Reading a nanobody interface on a ribosomal subunit interface protein

The surface this nanobody covers on its target, a ribosomal subunit interface protein, is a stretch of beta strands with neighbouring loops and a helix alongside. It mixes small hydrophobic patches with charges of both signs. Every structure and every effect on binding described here comes from computation, and none has been measured.

The target sequence is: MQIQLNKDSHIQIDDDIADRLESELASAVERFADRITRLEIHLSDENAGKFGTTDKRCLLEARIAGQQPIVVTHNAGSVKEAFDGAVHRLRSLLDSKLGRSTDHKGGPSIRHMGAEE

The starting nanobody is: QVQLQESGGGLVQAGGSLRLSCAASGRTSRLVIIGWFRQAPGKEREFVATVNTVRGTTVYADFVKGRFTLSRDNAKNMVYLQMNSLKPEDTAVYYCGAGEEYYDPDDPGLYDYWGQGTQVTVSS

Backbone model:
């Protein structure tokens, strides 16, 4: 399971913080690690530091063997809060989709995934 | 806000082809999914095809069976649905949808933005 963190130029985190976020994500999805081939973290500053709004966004992409990826997002006032919210969403979706995928009727389009442009 | 505008619908004979276009405008940088749904008279809206704009992967409904091809032009924020070998059963209003997350690409609830639809009519 490979993990990559990307950030835009307005995000101010050092390598130690980046490593911690990667480790937290890996731990949060550990029970699905045999199903996940790659995780990507994308951090951005939507308002470039403007006051009075939520301005940090975290996007998480999970690439799952034999299935379509999962992409979730969360916006918050800080990088840590945006990351935590996105991780919570990802865990919830992984539990729903991978914890009971054999019982779920929503999958016909998933069975046709894998074609790339 | 994101706005979607469909075009390319019309009347065509069975066996013919049409190319639908969906133009996205506004704050399109957040979009990670763009796709097509259709609604025939007396039926519920159903999934046709969608693309993940992050990786460029596509998903098609089973009934498509290779007859439709979804493509996109990122520079123009355009998504196209090439529909070949059209059948009377393909008659419907076709809607372009787009969203900011990707996890259930065939669920219309995932899509935050919708166009007004374009009519496709296939005569026998």
């Amino acid at each position: 399971m490979q993990i990559q963190l990307n950030k835009d130029s307005h995000i101010q985190i050092d390598d130690d913080i980046a490593d911690r976020l990667e480790s937290e994500l890996a731990s949060a999805v550990e029970r699905f690690a045999d199903r996940i081939t790659r995780l990507e973290i994308h951090l951005s500053d939507e308002n470039a530091g403007k006051f009075g709004t939520t301005d940090k966004r975290c996007l998480l992409e999970a690439r799952i063997a034999g299935q379509q990826p999962i992409v979730v997002t969360h916006n918050a006032g800080s990088v840590k809060e945006a990351f935590d919210g996105a991780v919570h969403r990802l865990r919830s979706l992984l539990d729903s989709k991978l914890g009971r995928s054999t019982d779920h009727k929503g999958g016909p389009s998933i069975r046709h995934m894998g074609a790339e442009e | 806000q994101v706005q979607l505008q469909e075009s390319g619908g019309g009347l065509v004979q069975a066996g013919g082809s049409l190319r639908l276009s969906c133009a996205a405008s506004g704050r399109t940088s957040r979009l990670v999914i763009i796709g097509w749904f259709r609604q025939a008279p007396g039926k519920e809206r159903e999934f046709v095809a969608t693309v993940n704009t992050v990786r460029g992967t596509t998903v098609y409904a089973d009934f498509v069976k290779g007859r439709f091809t979804l493509s996109r032009d990122n520079a123009k924020n355009m998504v196209y649905l090439q529909m070949n070998s059209l059948k009377p059963e393909d008659t419907a209003v076709y809607y372009c949808g787009a969203g900011e997350e990707y996890y259930d690409p065939d669920d219309p609830g995932l899509y935050d933005y919708w166009g007004q639809g374009t009519q496709v009519t296939v005569s026998s």

Residues are numbered sequentially along each chain, without an antibody numbering scheme. In the starting model, the binder's R30 in CDR1 forms a salt bridge with target E46, its V32 rests on target V71, and its R55 in CDR2 lies against target E61 and R63. CDR3 residues 101 to 104 run along the strand containing target V71 and reach the helix. Each variant is built on the best design so far and compared with it.

Are R55P, E101S and Y102D together beneficial, detrimental or neutral? Strongly detrimental, by prediction. No reliable bound structure emerges. In the starting design, the binder's E101 forms a salt bridge with target R89, while its Y102 hydrogen-bonds to target Q68 and lies over P69 and V71. Serine is too short to replace that glutamate, aspartate lacks the tyrosine's ring, and proline removes the long side chain at 55. Any of these could contribute.

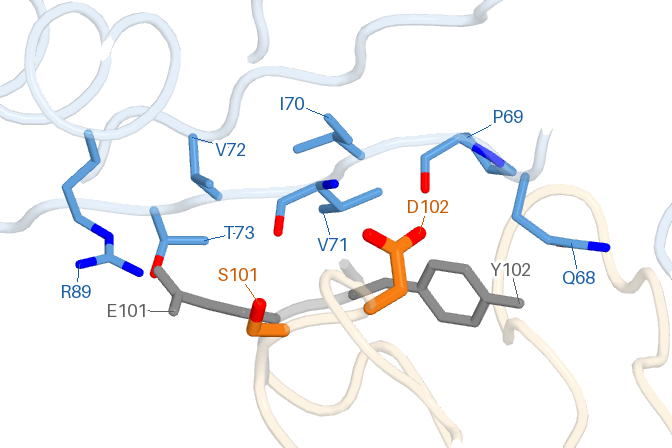
Y102D and E101S laid onto the earlier design's pose near target Q68, V71 and R89, with old side chains in gray, new ones in orange and target residues in blue. Only one of the repeated predictions is pictured each time, with dashes for its possible hydrogen bonds; the text goes by what most predictions agree on, which may be fewer bonds.

What is the call on Y103D: keep, cut or indifferent? Cut, since predicted binding worsens greatly. The binder's Y103 sits on target I70 and L93, and its backbone hydrogen-bonds to target K97. With aspartate there, the model cannot settle on a complex. This change comes alone, and the likely lesson is that a small charged group is a poor cover for a hydrophobic patch, even with a lysine nearby.

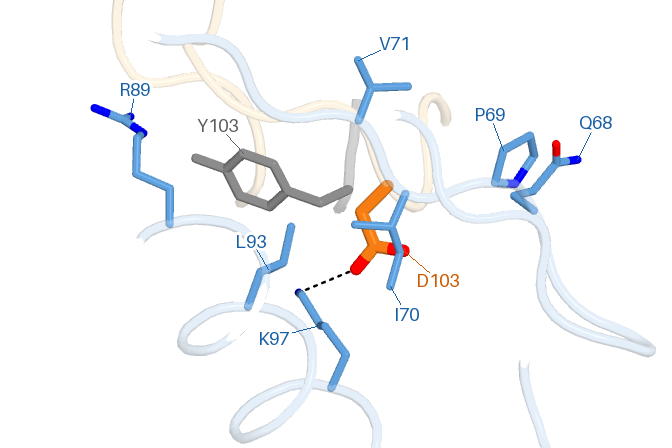
Y103D beside target I70, L93 and K97.

Could D106K boost the binder's affinity for the target? Yes, it is predicted to. Neither the aspartate nor the lysine at this CDR3 position holds a steady contact with the target. The binder shifts its pose, and its R55 stops packing against target E61, but the contacts do not explain the gain. D106K is carried forward.

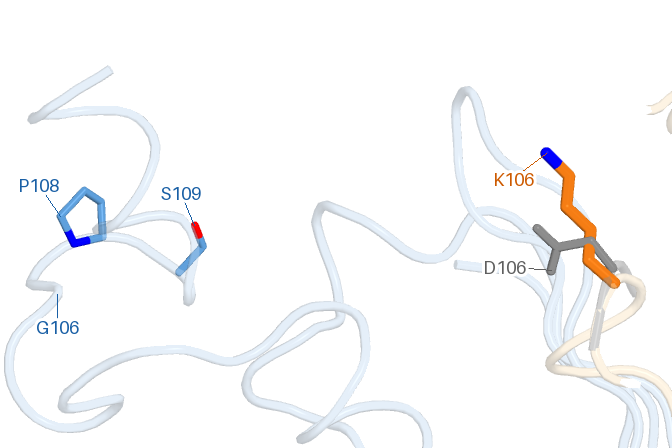
The binder's D106K with target G106, P108 and S109.

Would V54Y, V59Y and Y103I make this binder better or worse? Much worse, in the prediction, with no dependable pose. In CDR2, the binder's V54 only grazes target E61 and its V59 rests against target Q68, so both tyrosines add bulk near the interface. Isoleucine at 103 stays hydrophobic but gives up the broad ring that lies on target L93. Crowding or lost coverage could be responsible.

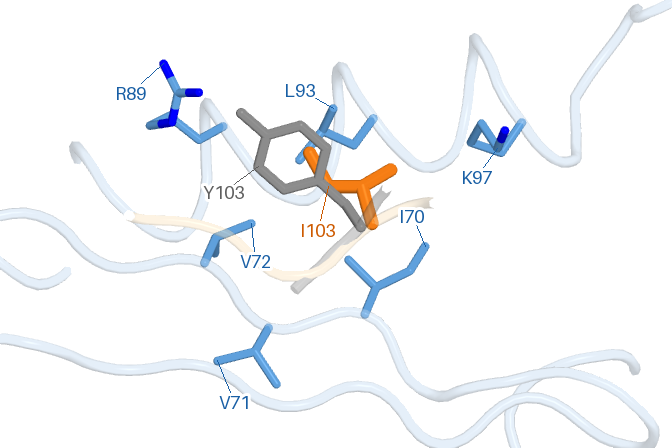
Y103I near target I70, L93 and K97.

Does the variant with N52I and Y102F bind more tightly than the best design so far? No, it is predicted to bind far less tightly, and it finds no convincing position on the target. Phenylalanine keeps the ring of the binder's Y102 but lacks the hydroxyl suited to hydrogen bonding with target Q68. That loss is a plausible cause. However, N52I also puts a branched hydrophobic group in CDR2, where asparagine just brushes target P69, and the two effects cannot be separated.

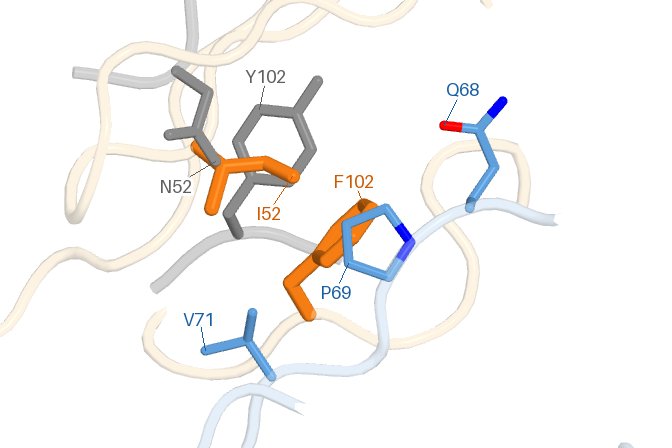
Y102F and N52I near target Q68, P69 and V71.

Should a variant with R30E, N52I and D104S be a priority to make? No, its predicted binding falls steeply and its placement is uncertain. The binder's R30 pairs with target E46, and its D104 pairs with target K97. Glutamate at 30 would face a like charge, although it might suit the nearby target R57, and serine at 104 has no charge to offer. Losing both salt bridges may be the problem, though N52I is again present.

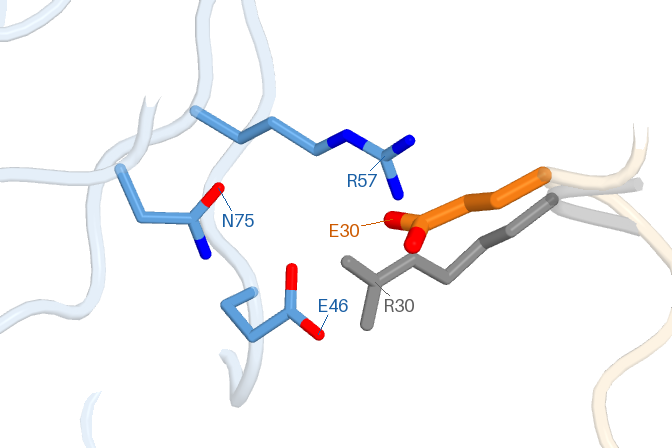
R30E laid onto the earlier design's pose, near target E46, R57 and N75.

Which label fits E101D: beneficial, detrimental or neutral? Detrimental, according to the model. Aspartate keeps the glutamate's packing on target V72, its hydrogen bond to the backbone of T73 and its salt bridge with R89. The pose shifts, however. The binder gains contacts with target V71 and T73, while its T57 loses a hydrogen bond to target Q68 and its Y102 stops packing there. A side chain one carbon shorter may have to pull the binder out of place to reach the same partners.

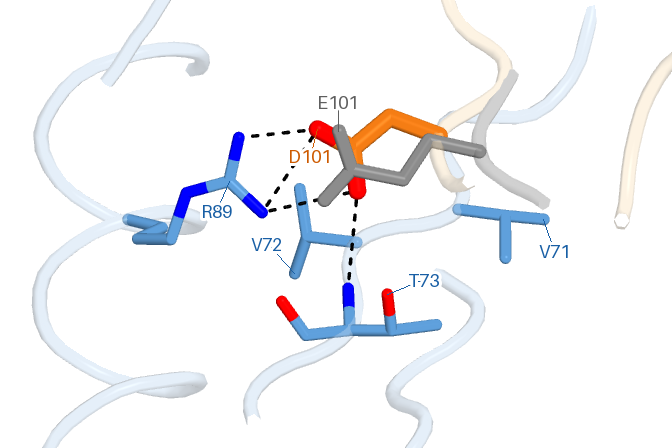
E101D with target V72, T73 and R89.

Keep, cut or shrug at Y102V with Y103W? Cut, because computed binding drops sharply and no trustworthy complex forms. Valine at 102 cannot match the tyrosine's reach from target V71 to Q68. Tryptophan at 103 puts a larger ring where tyrosine already fits against target L93. One side chain may be too small or the other too large.

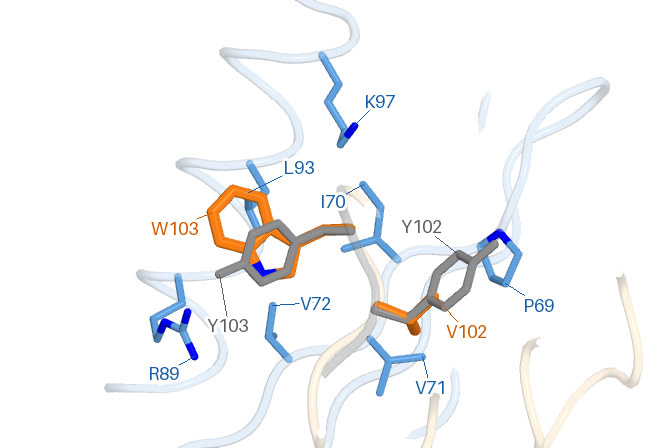
Y103W and Y102V laid onto the earlier design's pose, near target P69, V71 and L93.

Might R30K and E101Q raise affinity? No, they are expected to reduce it greatly, leaving the bound arrangement unresolved. Lysine keeps the positive charge that the binder's R30 presents to target E46, but lacks arginine's flat, multi-pronged hydrogen-bonding tip. Glutamine keeps the length of the binder's E101, but cannot form its salt bridge with target R89. This variant alone cannot show which matters.

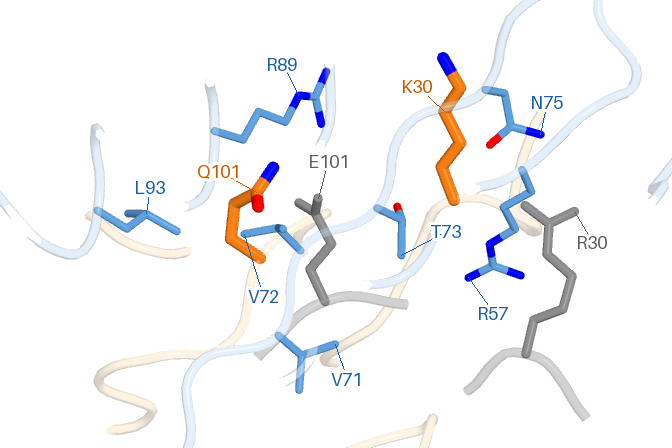
E101Q and R30K near target R57, T73, N75 and R89.

Hypothetically, would V54W, G56D and E101Q leave the binder worse off or better? Better, the prediction says. Where valine hardly meets target E61, the binder's W54 lays a broad ring on target H42 and L59. Its Q101 keeps the contacts with target V72 and the T73 backbone, and packs against R89 in place of the salt bridge. Its D56 makes no lasting contact. Elsewhere, the binder's R27 and R30 gain salt bridges to target D55 and its E100 gains a backbone hydrogen bond to target T73, while its links from T57 to target Q68 and from E100 to target R57 disappear.

The tryptophan's new packing is an attractive explanation, but no variant isolates it. A charge at 101 is evidently dispensable in this setting, which casts suspicion on R30K in the previous variant. All three changes are carried forward.

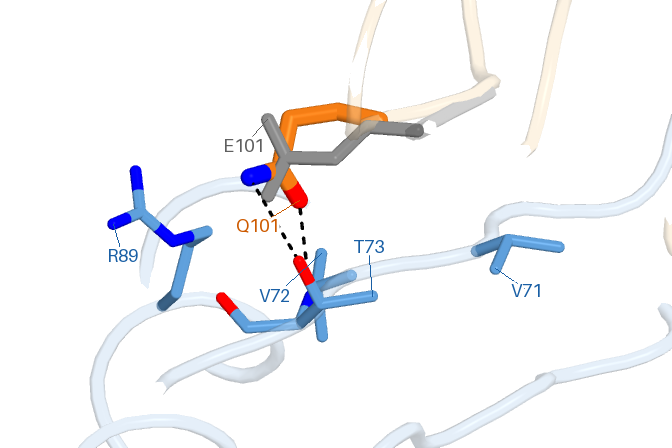
E101Q with target V72, T73 and R89.

Does pairing Y102R with Y103I give tighter binding than the best design so far? No, the modelled binding is far weaker. The binder's R102 keeps the hydrogen bond to target Q68 and the contacts with V71, but trades packing on P69 for a hydrogen bond to its backbone. Its I103 touches only target L93, whereas tyrosine also covers I70 and K97. Its Q101 loses the bond to target T73 as well. Keeping hydrogen bonds at 102 apparently does not make up for the loss of two aromatic surfaces.

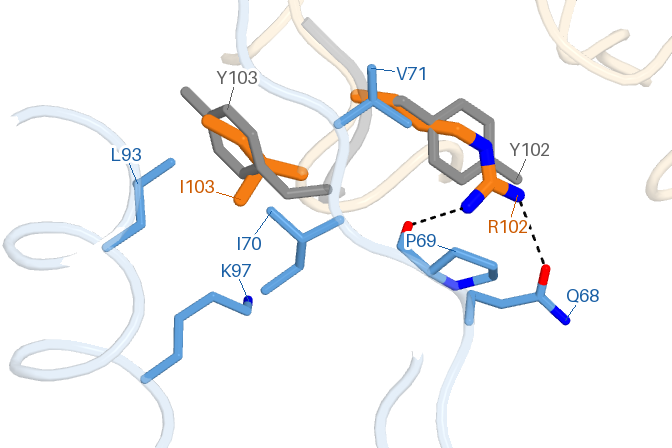
Y102R and Y103I with target Q68, P69, V71 and L93.

Do R30A and Y103F deserve priority? No, predicted binding falls a long way. Alanine gives up the salt bridges from the binder's R30 to target E46 and D55, and its contacts with R57 and N75, leaving only a backbone hydrogen bond to target T73. Phenylalanine at 103 keeps the tyrosine's packing and adds target L98. Some contacts appear elsewhere, while the binder's Q101 loses its bond to target T73. Since the ring at 103 stays well seated, the missing arginine is the likelier cause.

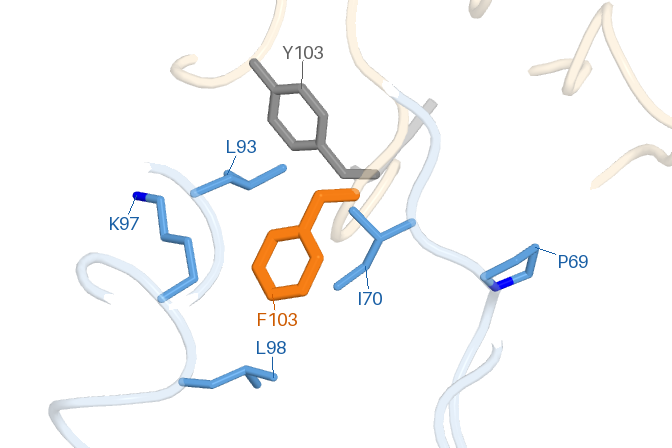
Y103F with target I70, L93, K97 and L98.

Is D104N beneficial, detrimental or neutral? It is computed to be highly detrimental. In the best design so far, the binder's D104 only skims target K97, and asparagine does the same. The visible losses are elsewhere, between binder R30 and target E46, binder E100 and target T73, and binder Q101 and target V72. The negative charge may help position the binder near the lysine, but the local contacts do not account for so large an effect.

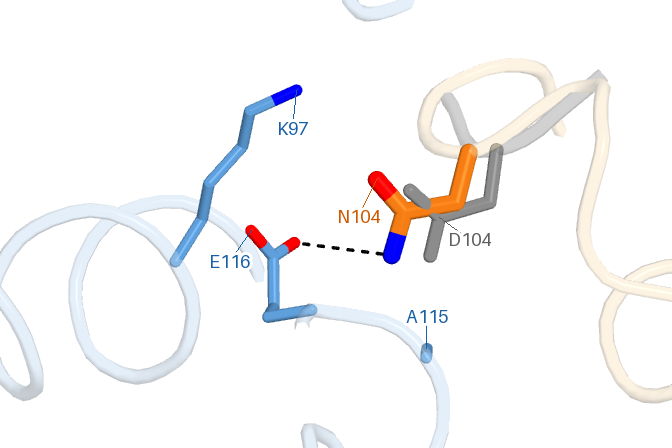
D104N near target K97, A115 and E116.

What about R30P with R55K: keep, cut or indifferent? Cut, as binding is predicted to worsen considerably. Proline at 30 makes only a backbone hydrogen bond to target T73, and the binder's R27 also loses target E46. At 55, arginine by now bridges both target E40 and E61, whereas lysine reaches only E61. Despite some new contacts elsewhere, both CDR1 and CDR2 have less hold on the target's acidic residues, which probably explains the decline.

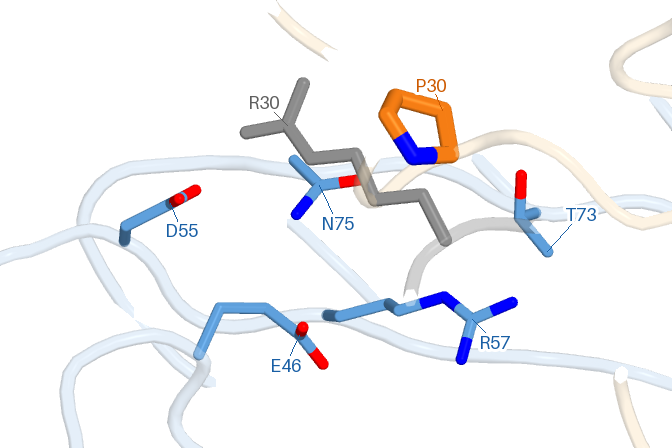
R30P near target E46, D55, R57 and T73.

Could E100L and K106D strengthen binding? Yes, the model suggests they do. The binder's L100 keeps the glutamate's backbone hydrogen bond to target T73, and position 106 returns to its original aspartate, still without a steady contact. Leucine may suit a spot where the glutamate no longer has a salt-bridge partner, but the contacts reveal no cause. Since lysine at 106 was favored earlier, the reversal cannot be assumed to help. Both changes are carried forward.

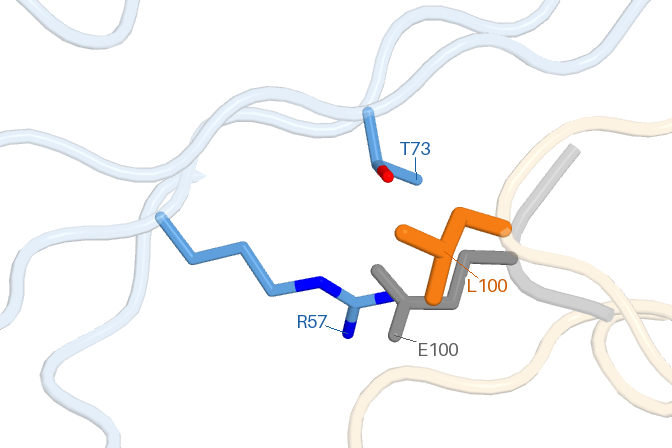
E100L near target R57 and T73.

Would S29Y and R30G make the binder worse or better? Far worse, as modelled. The binder's Y29 packs on target E46, which serine scarcely reaches. Glycine at 30, however, loses the arginine's salt bridges to target E46 and D55 and only brushes R57 and T73. A neighbouring ring seems unable to replace that charge pairing, and glycine may also loosen CDR1.

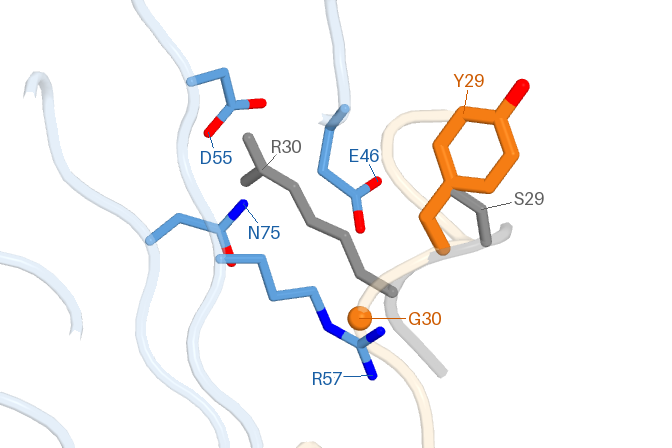
R30G and S29Y near target E46, D55 and R57.

Does the variant with W54I, R55S and Y102W hold the target more tightly than the best design so far? No, much less tightly in the prediction. The binder's I54 keeps target L59 but loses H42, and its S55 loses the salt bridges to target E40 and E61. Its W102 still covers target P69 and V71, but hydrogen-bonds to the P69 backbone instead of Q68. Each position gives something up, so none can take the blame alone.

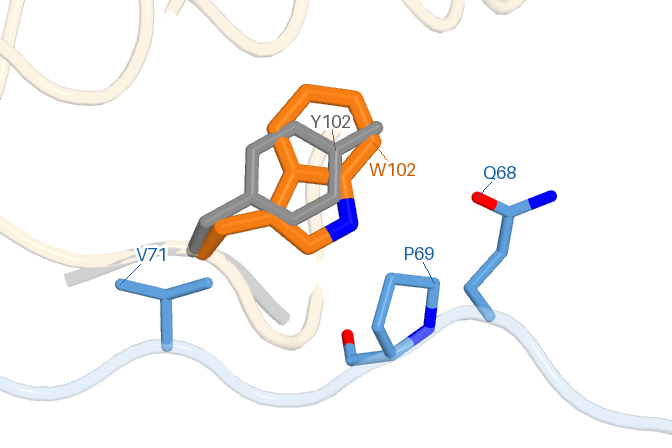
Y102W with target Q68, P69 and V71.

The best design overall differs from the start by V54W, G56D, E100L and E101Q. It is predicted to bind far better, and its interface is modelled with confidence.

Its sequence is: QVQLQESGGGLVQAGGSLRLSCAASGRTSRLVIIGWFRQAPGKEREFVATVNTWRDTTVYADFVKGRFTLSRDNAKNMVYLQMNSLKPEDTAVYYCGAGLQYYDPDDPGLYDYWGQGTQVTVSS

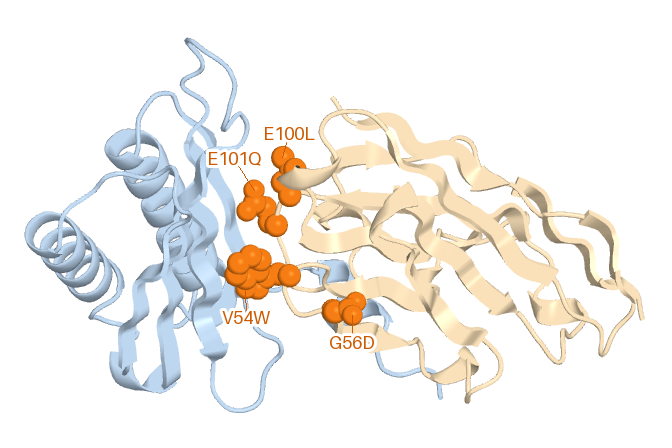
The whole final complex, with the target in pale blue, the binder in pale orange and side chains that differ from the start as orange spheres.

The predictions favor a binder whose CDR3 follows the target strand from I70 to T73, held by hydrogen bonds to its backbone. Binder position 101 suits a side chain of glutamine or glutamate length against target V72, and leucine is accepted at 100. Tyrosine is favored at 102, where it covers target P69 and V71 and bonds to Q68. An aromatic ring is favored at 103 over target L93, as is aspartate at 104 near target K97.

Around that core, the predictions favor arginines at binder positions 27 and 30 for target E46 and D55, and at 55 for target E40 and E61. The binder's V32 rests on target V71, and its W54 covers target H42 and L59. Single changes argue against shortening 101, placing an acid at 103 or neutralizing 104. Every variant replacing the binder's R30, R55 or Y102 also fares far worse, so these are best left alone, although that evidence always comes from several changes made together.